Side-chain swaps in a minibinder against a CdiA toxin domain

The target was a bacterial CdiA toxin EC869-like domain-containing protein.

Target sequence: MIDRFENGLATSIKSIDLDAATYQSGSTLTRTLNGYVDKVAGFQGRTWAGVRIRGQDITGRALDLAIPHSGSAAQQAIISQTVKYGASRGVTVNVIPFP

Starting binder sequence: HKLSDEEIERLLKKVAANLRKEAKKAKSKKEAKTIMMFKDALEHDFEMYVNGEGGYDYEFFLSMVEDFIKAAKEYPEVRKHLQDFLDLLQ

Backbone model:
């Protein structure tokens, strides 16, 4: 789901708790993060409360990952791979440390 | 590419077995989990490649293995197993 649309940039924001049991699986973490990328990559617009966003209005796509703390070496590698995967799908992945 | 997907899968299973052995030798539960996560992620990336999912072509898969090698700098035995695997694929 798109959380922000500004100047043609569609942004999804996801918070990831790397201590969660489900993210102690490398395959689960990878699948989850790539899934977020895929949803942003496939966003073609919607109408919400009278405001229409059309596919042609989208000039950029971003995924902001809010990560509360650094994870294990493997988790950090998987997050870096998600950035690479995002770029291959036309999605800029921004990794944001937890405030 | 020189090796069939089946040949690569056999090599991957050997790497996975070696990583499992390294996890059993790990100094802490945290290190063992980290090693197992490298194994799980490698296996998943290969699955994406062989199934043709998400734009995972052969070169993309190799670049992921290279990234795992870099990320495992504090895990020299993991790095060695991954590097040996990568060398056989090239």
């Amino acid at each position: 789901m798109i959380d922000r649309f500004e100047n043609g940039l569609a942004t999804s924001i996801k918070s990831i708790d790397l201590d969660a049991a489900t993210y102690q699986s490398g395959s689960t973490l990878t699948r989850t993060l790539n899934g977020y990328v895929d949803k942003v990559a496939g966003f073609q617009g919607r109408t919400w409360a009278g405001v229409r966003i059309r596919g042609q209005d989208i000039t950029g796509r971003a995924l902001d990952l809010a990560i509360p703390h650094s994870g294990s070496a493997a988790q950090q590698a998987i997050i870096s791979q998600t950035v690479k995967y995002g770029a291959s799908r036309g999605v800029t992945v921004n990794v944001i440390p937890f405030p | 590419h020189k090796l069939s997907d089946e040949e690569i899968e056999r090599l991957l299973k050997k790497v996975a077995a070696n990583l499992r052995k390294e996890a059993k030798k790990a100094k802490s539960k945290k290190e063992a989990k980290t090693i197992m996560m490298f194994k799980d992620a490698l296996e998943h990336d290969f699955e994406m490649y062989v199934n043709g999912e998400g734009g995972y072509d052969y070169e993309f898969f190799l670049s992921m293995v290279e990234d795992f090698i870099k990320a495992a700098k504090e895990y020299p035995e993991v790095r060695k197993h991954l590097q040996d695997f990568l060398d056989l694929l090239q």

All structures and binding effects were computed, not measured.

(1) The first mutant had aspartate in place of Met37, histidine in place of Ala41 and tyrosine in place of Gly54. Met37 had rested against target Gln24, Ser25, Gly26 and Gln75, Ala41 against Ile78, and Gly54 had grazed Tyr85. The predicted interaction was far weaker than that of the incumbent, the best design so far. No reliable binding mode emerged, and no single swap could be blamed.

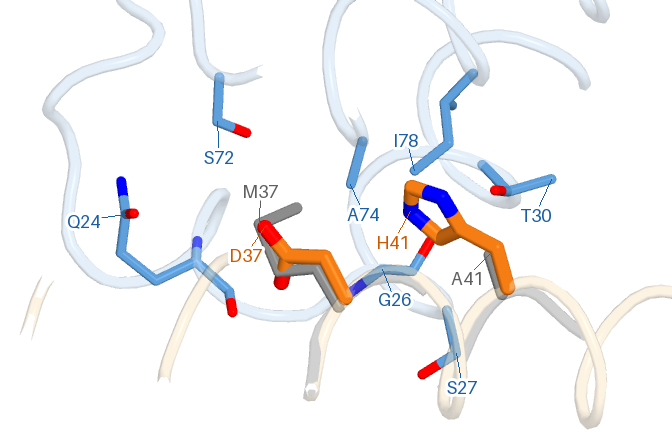
Aspartate 37 and histidine 41 near target Gln24, Gly26 and Ile78, overlaid on the earlier pose, with old side chains gray, new ones orange and target residues blue. Throughout, dashed lines are the polar contacts of just the one model drawn; the description keeps to bonds found in a majority of the models.

(2) Phenylalanine was put in place of Asp40, which lay against target Gly26, and valine in place of Tyr56, which hydrogen-bonded to Asn34 and leaned on Tyr85. Modeling suggested much looser binding, with no dependable placement of the binder. Crowding near Gly26 or loss of the tyrosine's contacts could have been responsible.

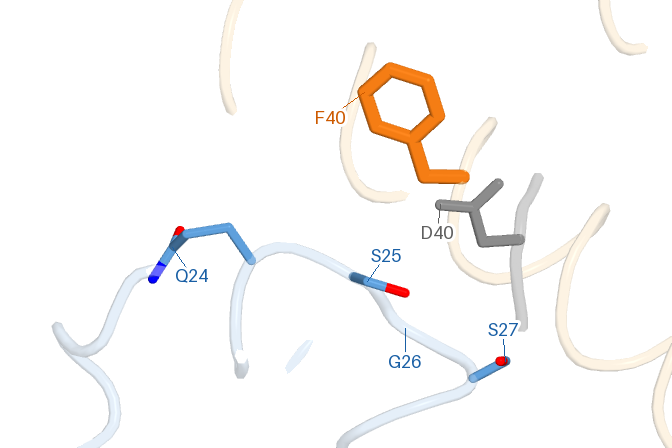
Phenylalanine in place of Asp40, beside target Gln24 to Ser27.

(3) This mutant carried asparagine in place of Lys33, glutamate in place of His44 and arginine in place of Glu53. Only His44 had made steady contacts, with target Ser27 and Thr30. The swaps produced tighter predicted binding, and the mutant became the incumbent. Asn33 hydrogen-bonded to the target's Gln24 backbone, while Glu44 and the loop residue Arg53 formed salt bridges with Arg31 and Asp38, respectively. Binder Met48 also met Tyr85. Complementary charges plausibly helped, though no swap was isolated.

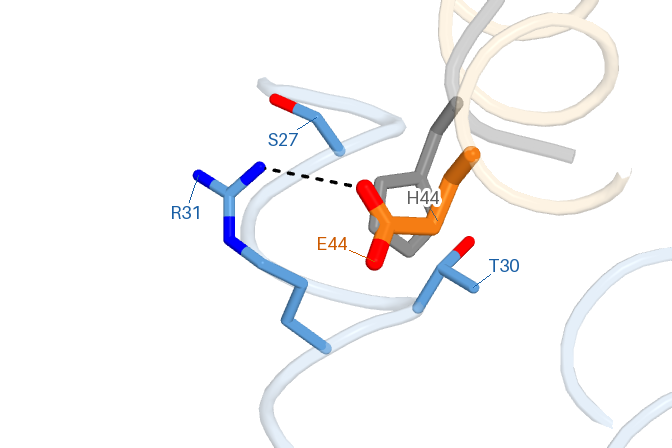
Glutamate in place of His44, with target Ser27, Thr30 and Arg31.

(4) Asparagine went in place of Met37, which lay against the target's Gln24 loop and Gln75, and glutamate in place of Gly54, which brushed Tyr85 and Arg89. The computed interaction was weaker than the incumbent's. Asn37 hydrogen-bonded to the target backbone at Gln24 and Gly26, and Glu54 paired with Arg89. These polar bonds may not have repaid the loss of methionine's packing or glycine's flexibility.

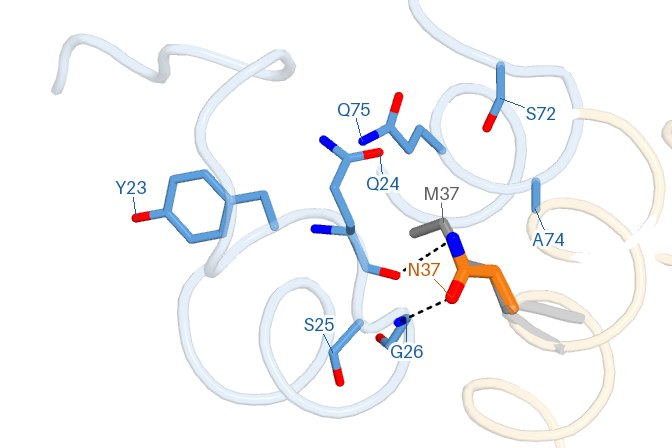
Asparagine in place of Met37, near target Gln24, Gly26 and Gln75.

(5) The sole swap was glycine in place of Asp40, a second-helix residue that contacted target Gly26 and Ser27 and hydrogen-bonded to the Gly26 backbone. The modeled complex indicated tighter binding, and the glycine was kept. It scarcely reached either residue, but binder Glu44 now met Ser27 and Asn33 gained a hydrogen bond to Gln24. Holding a charged group against this loop may have cost more than its hydrogen bond returned.

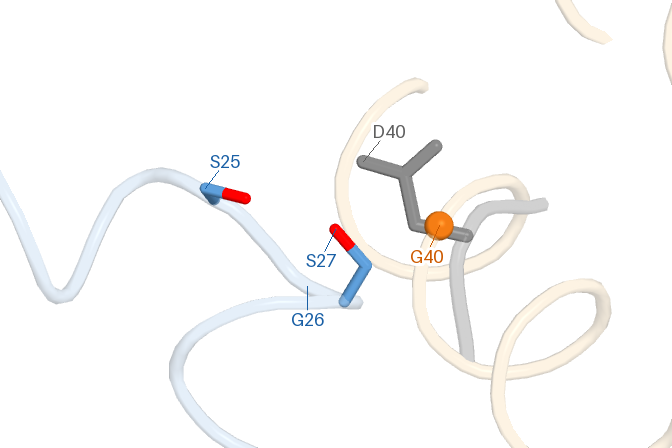
Glycine in place of Asp40, beside target Ser25, Gly26 and Ser27.

(6) Leucine was put in place of Glu47, isoleucine in place of Phe60 and aspartate in place of Met64. Glu47 had no steady partner, whereas on the third helix Phe60 covered target Lys84, Tyr85 and Ser88, and Met64 met Gln81 and Lys84. Predicted binding was much looser. Asp64 formed a salt bridge with Lys84, but Leu47 found no partner and Ile60 only skimmed Ser88. Lost aromatic packing was one possible cause.

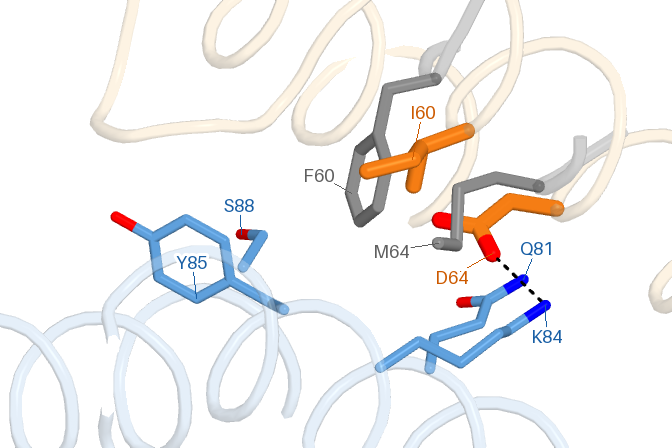
Isoleucine 60 and aspartate 64, facing target Gln81, Lys84, Tyr85 and Ser88.

(7) Tyrosine was tried in place of Gly40, which had only fleeting contact with target Gly26 and Ser27. This mutant's predicted interaction was far weaker than the incumbent's, and it could not be positioned reliably. A rigid ring probably did not fit against the target's loop, which could also explain the second mutant.

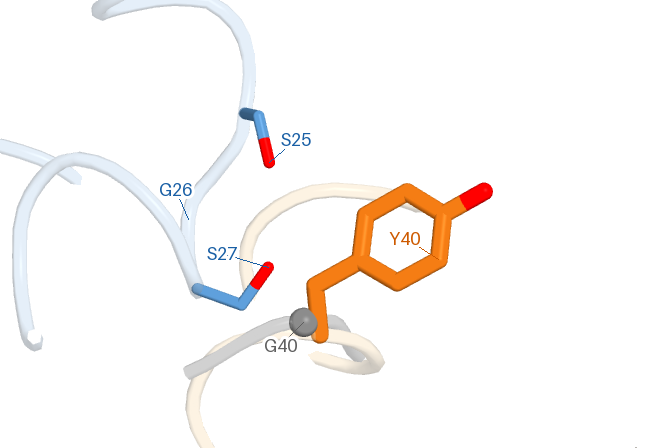
Tyrosine in place of Gly40, beside target Ser25, Gly26 and Ser27.

(8) Glutamine went in place of Gly40, isoleucine in place of Ala41 and phenylalanine in place of Glu44. Gly40 had skirted the target's Gly26, Ala41 had touched Ile78, and Glu44 had met Ser27, Thr30 and its salt-bridge partner Arg31. The model suggested essentially unchanged binding, so the incumbent stayed. Gln40 hydrogen-bonded to the Gly26 backbone, Ile41 reached Ala74 as well as Ile78, and Phe44 lay on Ser27 and Thr30. These contacts may have offset the loss of the salt bridges to Arg31 and Asp38.

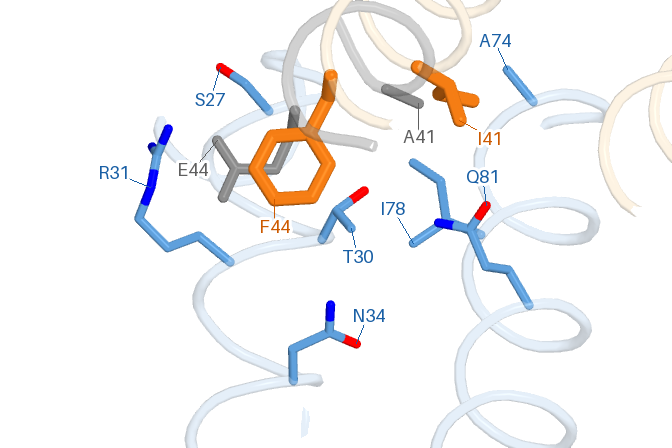
Isoleucine 41 and phenylalanine 44, with target Ser27, Thr30, Ala74 and Ile78.

(9) Asparagine was placed alone at position 68, in place of a third-helix phenylalanine that rested on target Ala77 and Gln81. The swap produced much looser predicted binding and no trustworthy complex. A small polar side chain presumably could not supply the ring's hydrophobic surface, which may also have supported the binder's fold.

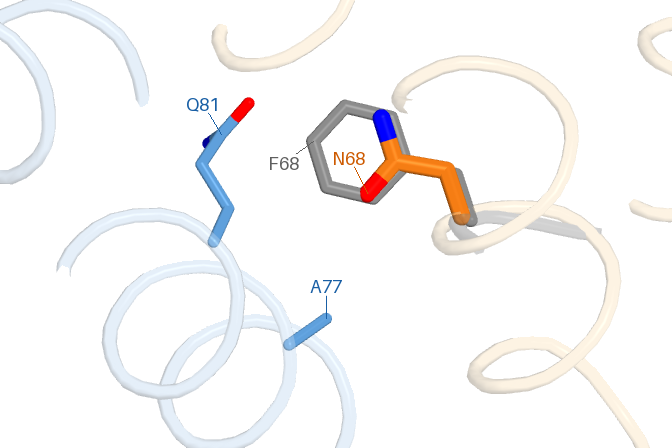
Asparagine in place of Phe68, overlaid on the earlier pose near target Ala77 and Gln81.

(10) Leucines were put in place of Met37, which touched target Gln24, Gly26 and Gln75, and Phe38, which touched Ala73 and Ala74. The computed interaction roughly matched that of the incumbent, which was retained. Leu37 contacted Gln24, Ser25, Ala74 and Gln75, while Leu38 kept Ala74. Nonpolar side chains of different shape apparently sufficed here.

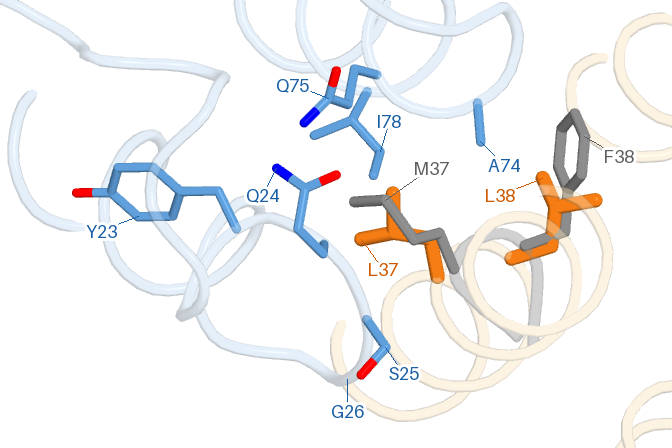
Leucines 37 and 38, near target Gln24, Ser25, Ala74 and Gln75.

(11) Isoleucine was tried in place of Arg53, the salt-bridge partner of target Asp38. The modeled complex pointed to looser binding. Ile53 only brushed Asp38 and Tyr85, suggesting that arginine's charge and reach had been useful.

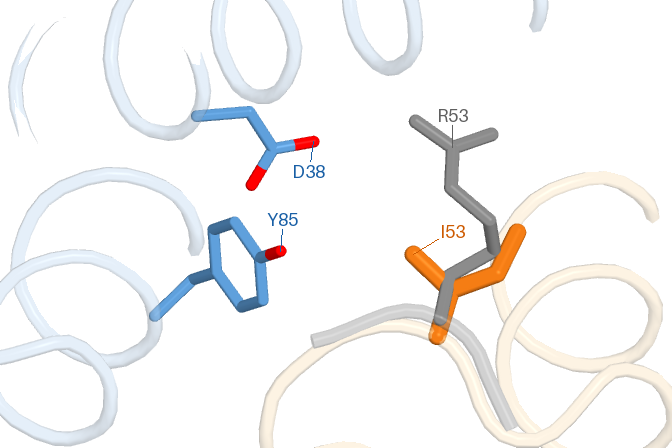
Isoleucine in place of Arg53, with target Asp38 and Tyr85.

(12) Arginine went in place of Lys14, a first-helix residue without steady target contact, and glutamate in place of Thr34, which grazed target Ser72, Ala73 and Ala74. The pair gave tighter predicted binding and was carried forward. Glu34 hydrogen-bonded to Ser72 and to the backbone of Ala73 and Ala74, while Arg14 still had no partner. The free backbone amides at the start of a helix suit a carboxylate, so Glu34 was the likelier contributor, although it was not tested alone.

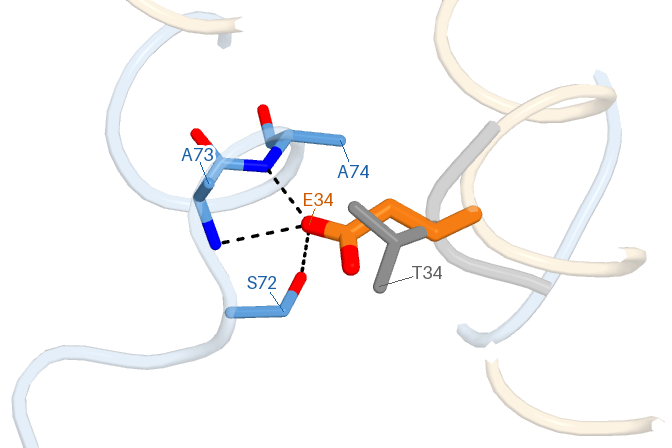
Glutamate in place of Thr34, with target Ser72, Ala73 and Ala74.

(13) Aspartate was now tried alone in place of Met64, which lay against target Gln81 and Lys84 and bonded to Gln81 through its backbone. The predicted interaction was about as strong as the incumbent's, and methionine stayed. Asp64 kept the Gln81 contacts and traded packing against Lys84 for a salt bridge, apparently an even exchange.

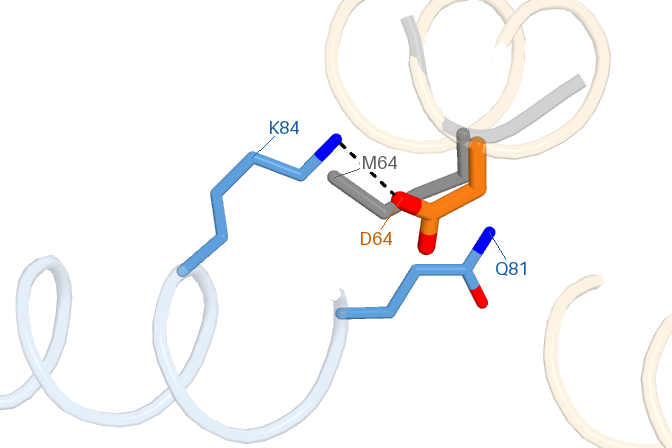
Aspartate in place of Met64, with target Gln81 and Lys84.

(14) This mutant had asparagine in place of Glu44, isoleucine in place of Phe60 and aspartate in place of Met64. The old residues had touched target Ser27, Thr30 and Arg31; Lys84 and Tyr85; and Gln81 and Lys84, respectively. Modeling indicated far looser binding. Asn44 retained only Thr30, Ile60 lost steady contact, and Asp64 again paired with Lys84. Since Asp64 alone had been neutral, suspicion fell on Ile60, shared with the sixth mutant, though Asn44 may have contributed.

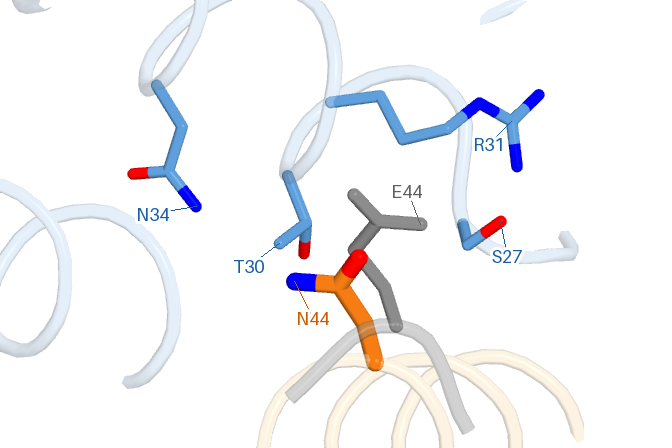
Asparagine in place of Glu44, near target Ser27, Thr30 and Arg31.

(15) Asparagine was put in place of Arg53, which paired with target Asp38, and aspartate in place of Phe68, which covered Ala77 and Gln81. Computed binding was much looser, with no credible docking arrangement. Both positions had suffered when changed singly, so both swaps probably contributed.

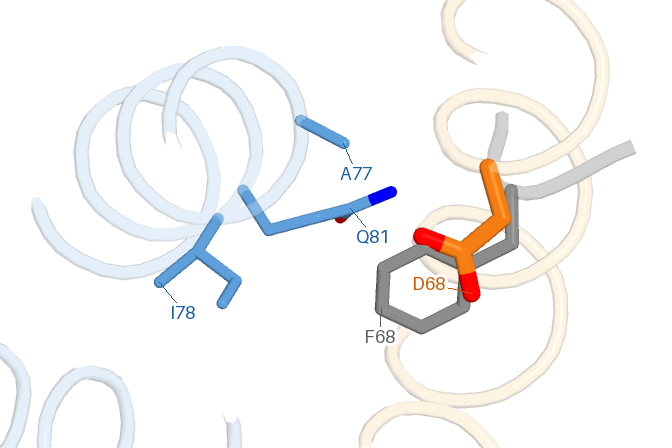
Aspartate in place of Phe68, near target Ala77, Ile78 and Gln81.

(16) Leucine went in place of Met37, tyrosine in place of Arg53 and aspartate in place of Met64. Met37 had contacted target Gln24, Ser25, Ala74 and Gln75, Arg53 had paired with Asp38, and Met64 had met Gln81 and Lys84. The predicted interaction was far weaker than the incumbent's. Leu37 lost Gln75, Tyr53 merely grazed Tyr85, Asp64 paired with Lys84, and binder Phe68 lost Gln81. Leu37 and Asp64 had each appeared in neutral mutants, which implicated Arg53's removal, but the contacts did not explain so large a decline.

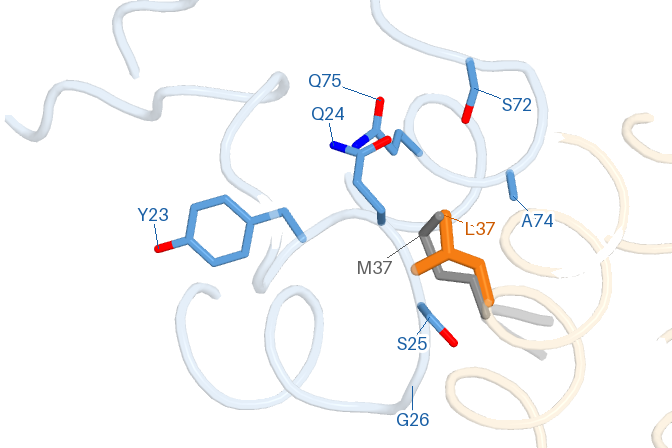
Leucine in place of Met37, near target Gln24, Ser25, Ala74 and Gln75.

(17) Arginine was put in place of Lys21, aspartate in place of Gly40 and valine in place of Ile69. Only Gly40 had approached the target, lightly, at Gly26 and Ser27. The modeled complex suggested looser binding. Asp40 pressed on both residues while the other two positions remained unengaged, consistent with the earlier benefit of removing this aspartate.

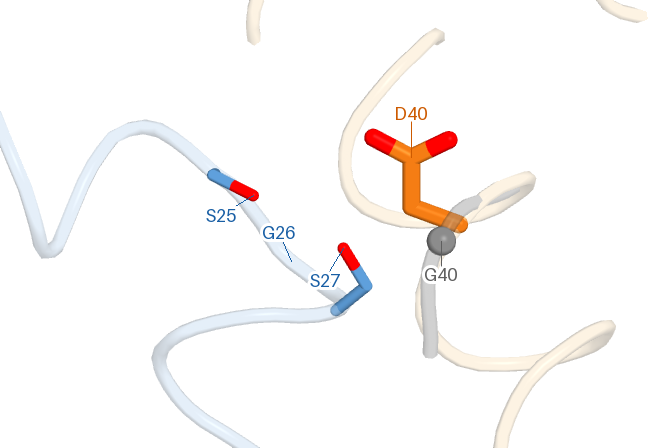
Aspartate in place of Gly40, beside target Ser25, Gly26 and Ser27.

The twelfth mutant was the best overall, with a confidently modeled interface and far stronger predicted binding than the starting design. It carried Arg14, Asn33, Glu34, Gly40, Glu44 and Arg53.

Final binder sequence: HKLSDEEIERLLKRVAANLRKEAKKAKSKKEANEIMMFKGALEEDFEMYVNGRGGYDYEFFLSMVEDFIKAAKEYPEVRKHLQDFLDLLQ

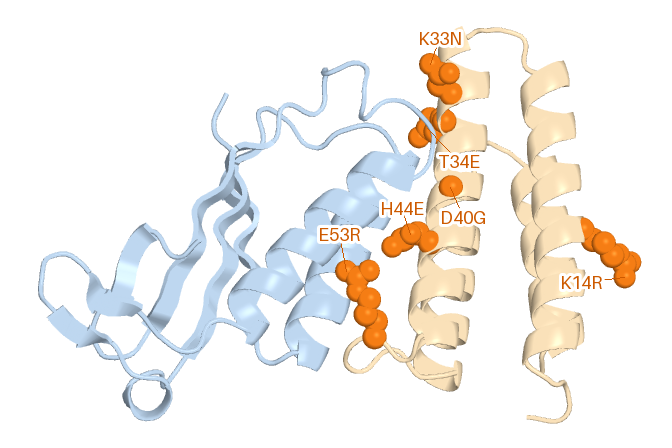
The final complex, with the target pale blue, the binder pale orange and side chains differing from the start as orange spheres.

The predictions favored a binder with a nonpolar center and well-placed charges around it. Phe68 against target Ala77 and Gln81 had the clearest support, followed by Phe60 against Lys84 and Tyr85, and a nonpolar residue at 37 between Gln24 and Ala74. Arginine was favored at 53, opposite target Asp38, as was glutamate at 34, beside the helix starting at Ala73. Glycine did best at 40, although glutamine was tolerated in combination. Positions 38, 41, 44 and 64 appeared more accommodating. Binder Asp45 bonding to Gln81 and Asp67 pairing with Lys84 persisted but were never varied.

The predictions disfavored aspartate or aromatic rings at 40, small polar residues at 68, loss of Arg53 and, less certainly, polar residues at 37 or isoleucine at 60. A new salt bridge did not by itself ensure tighter predicted binding.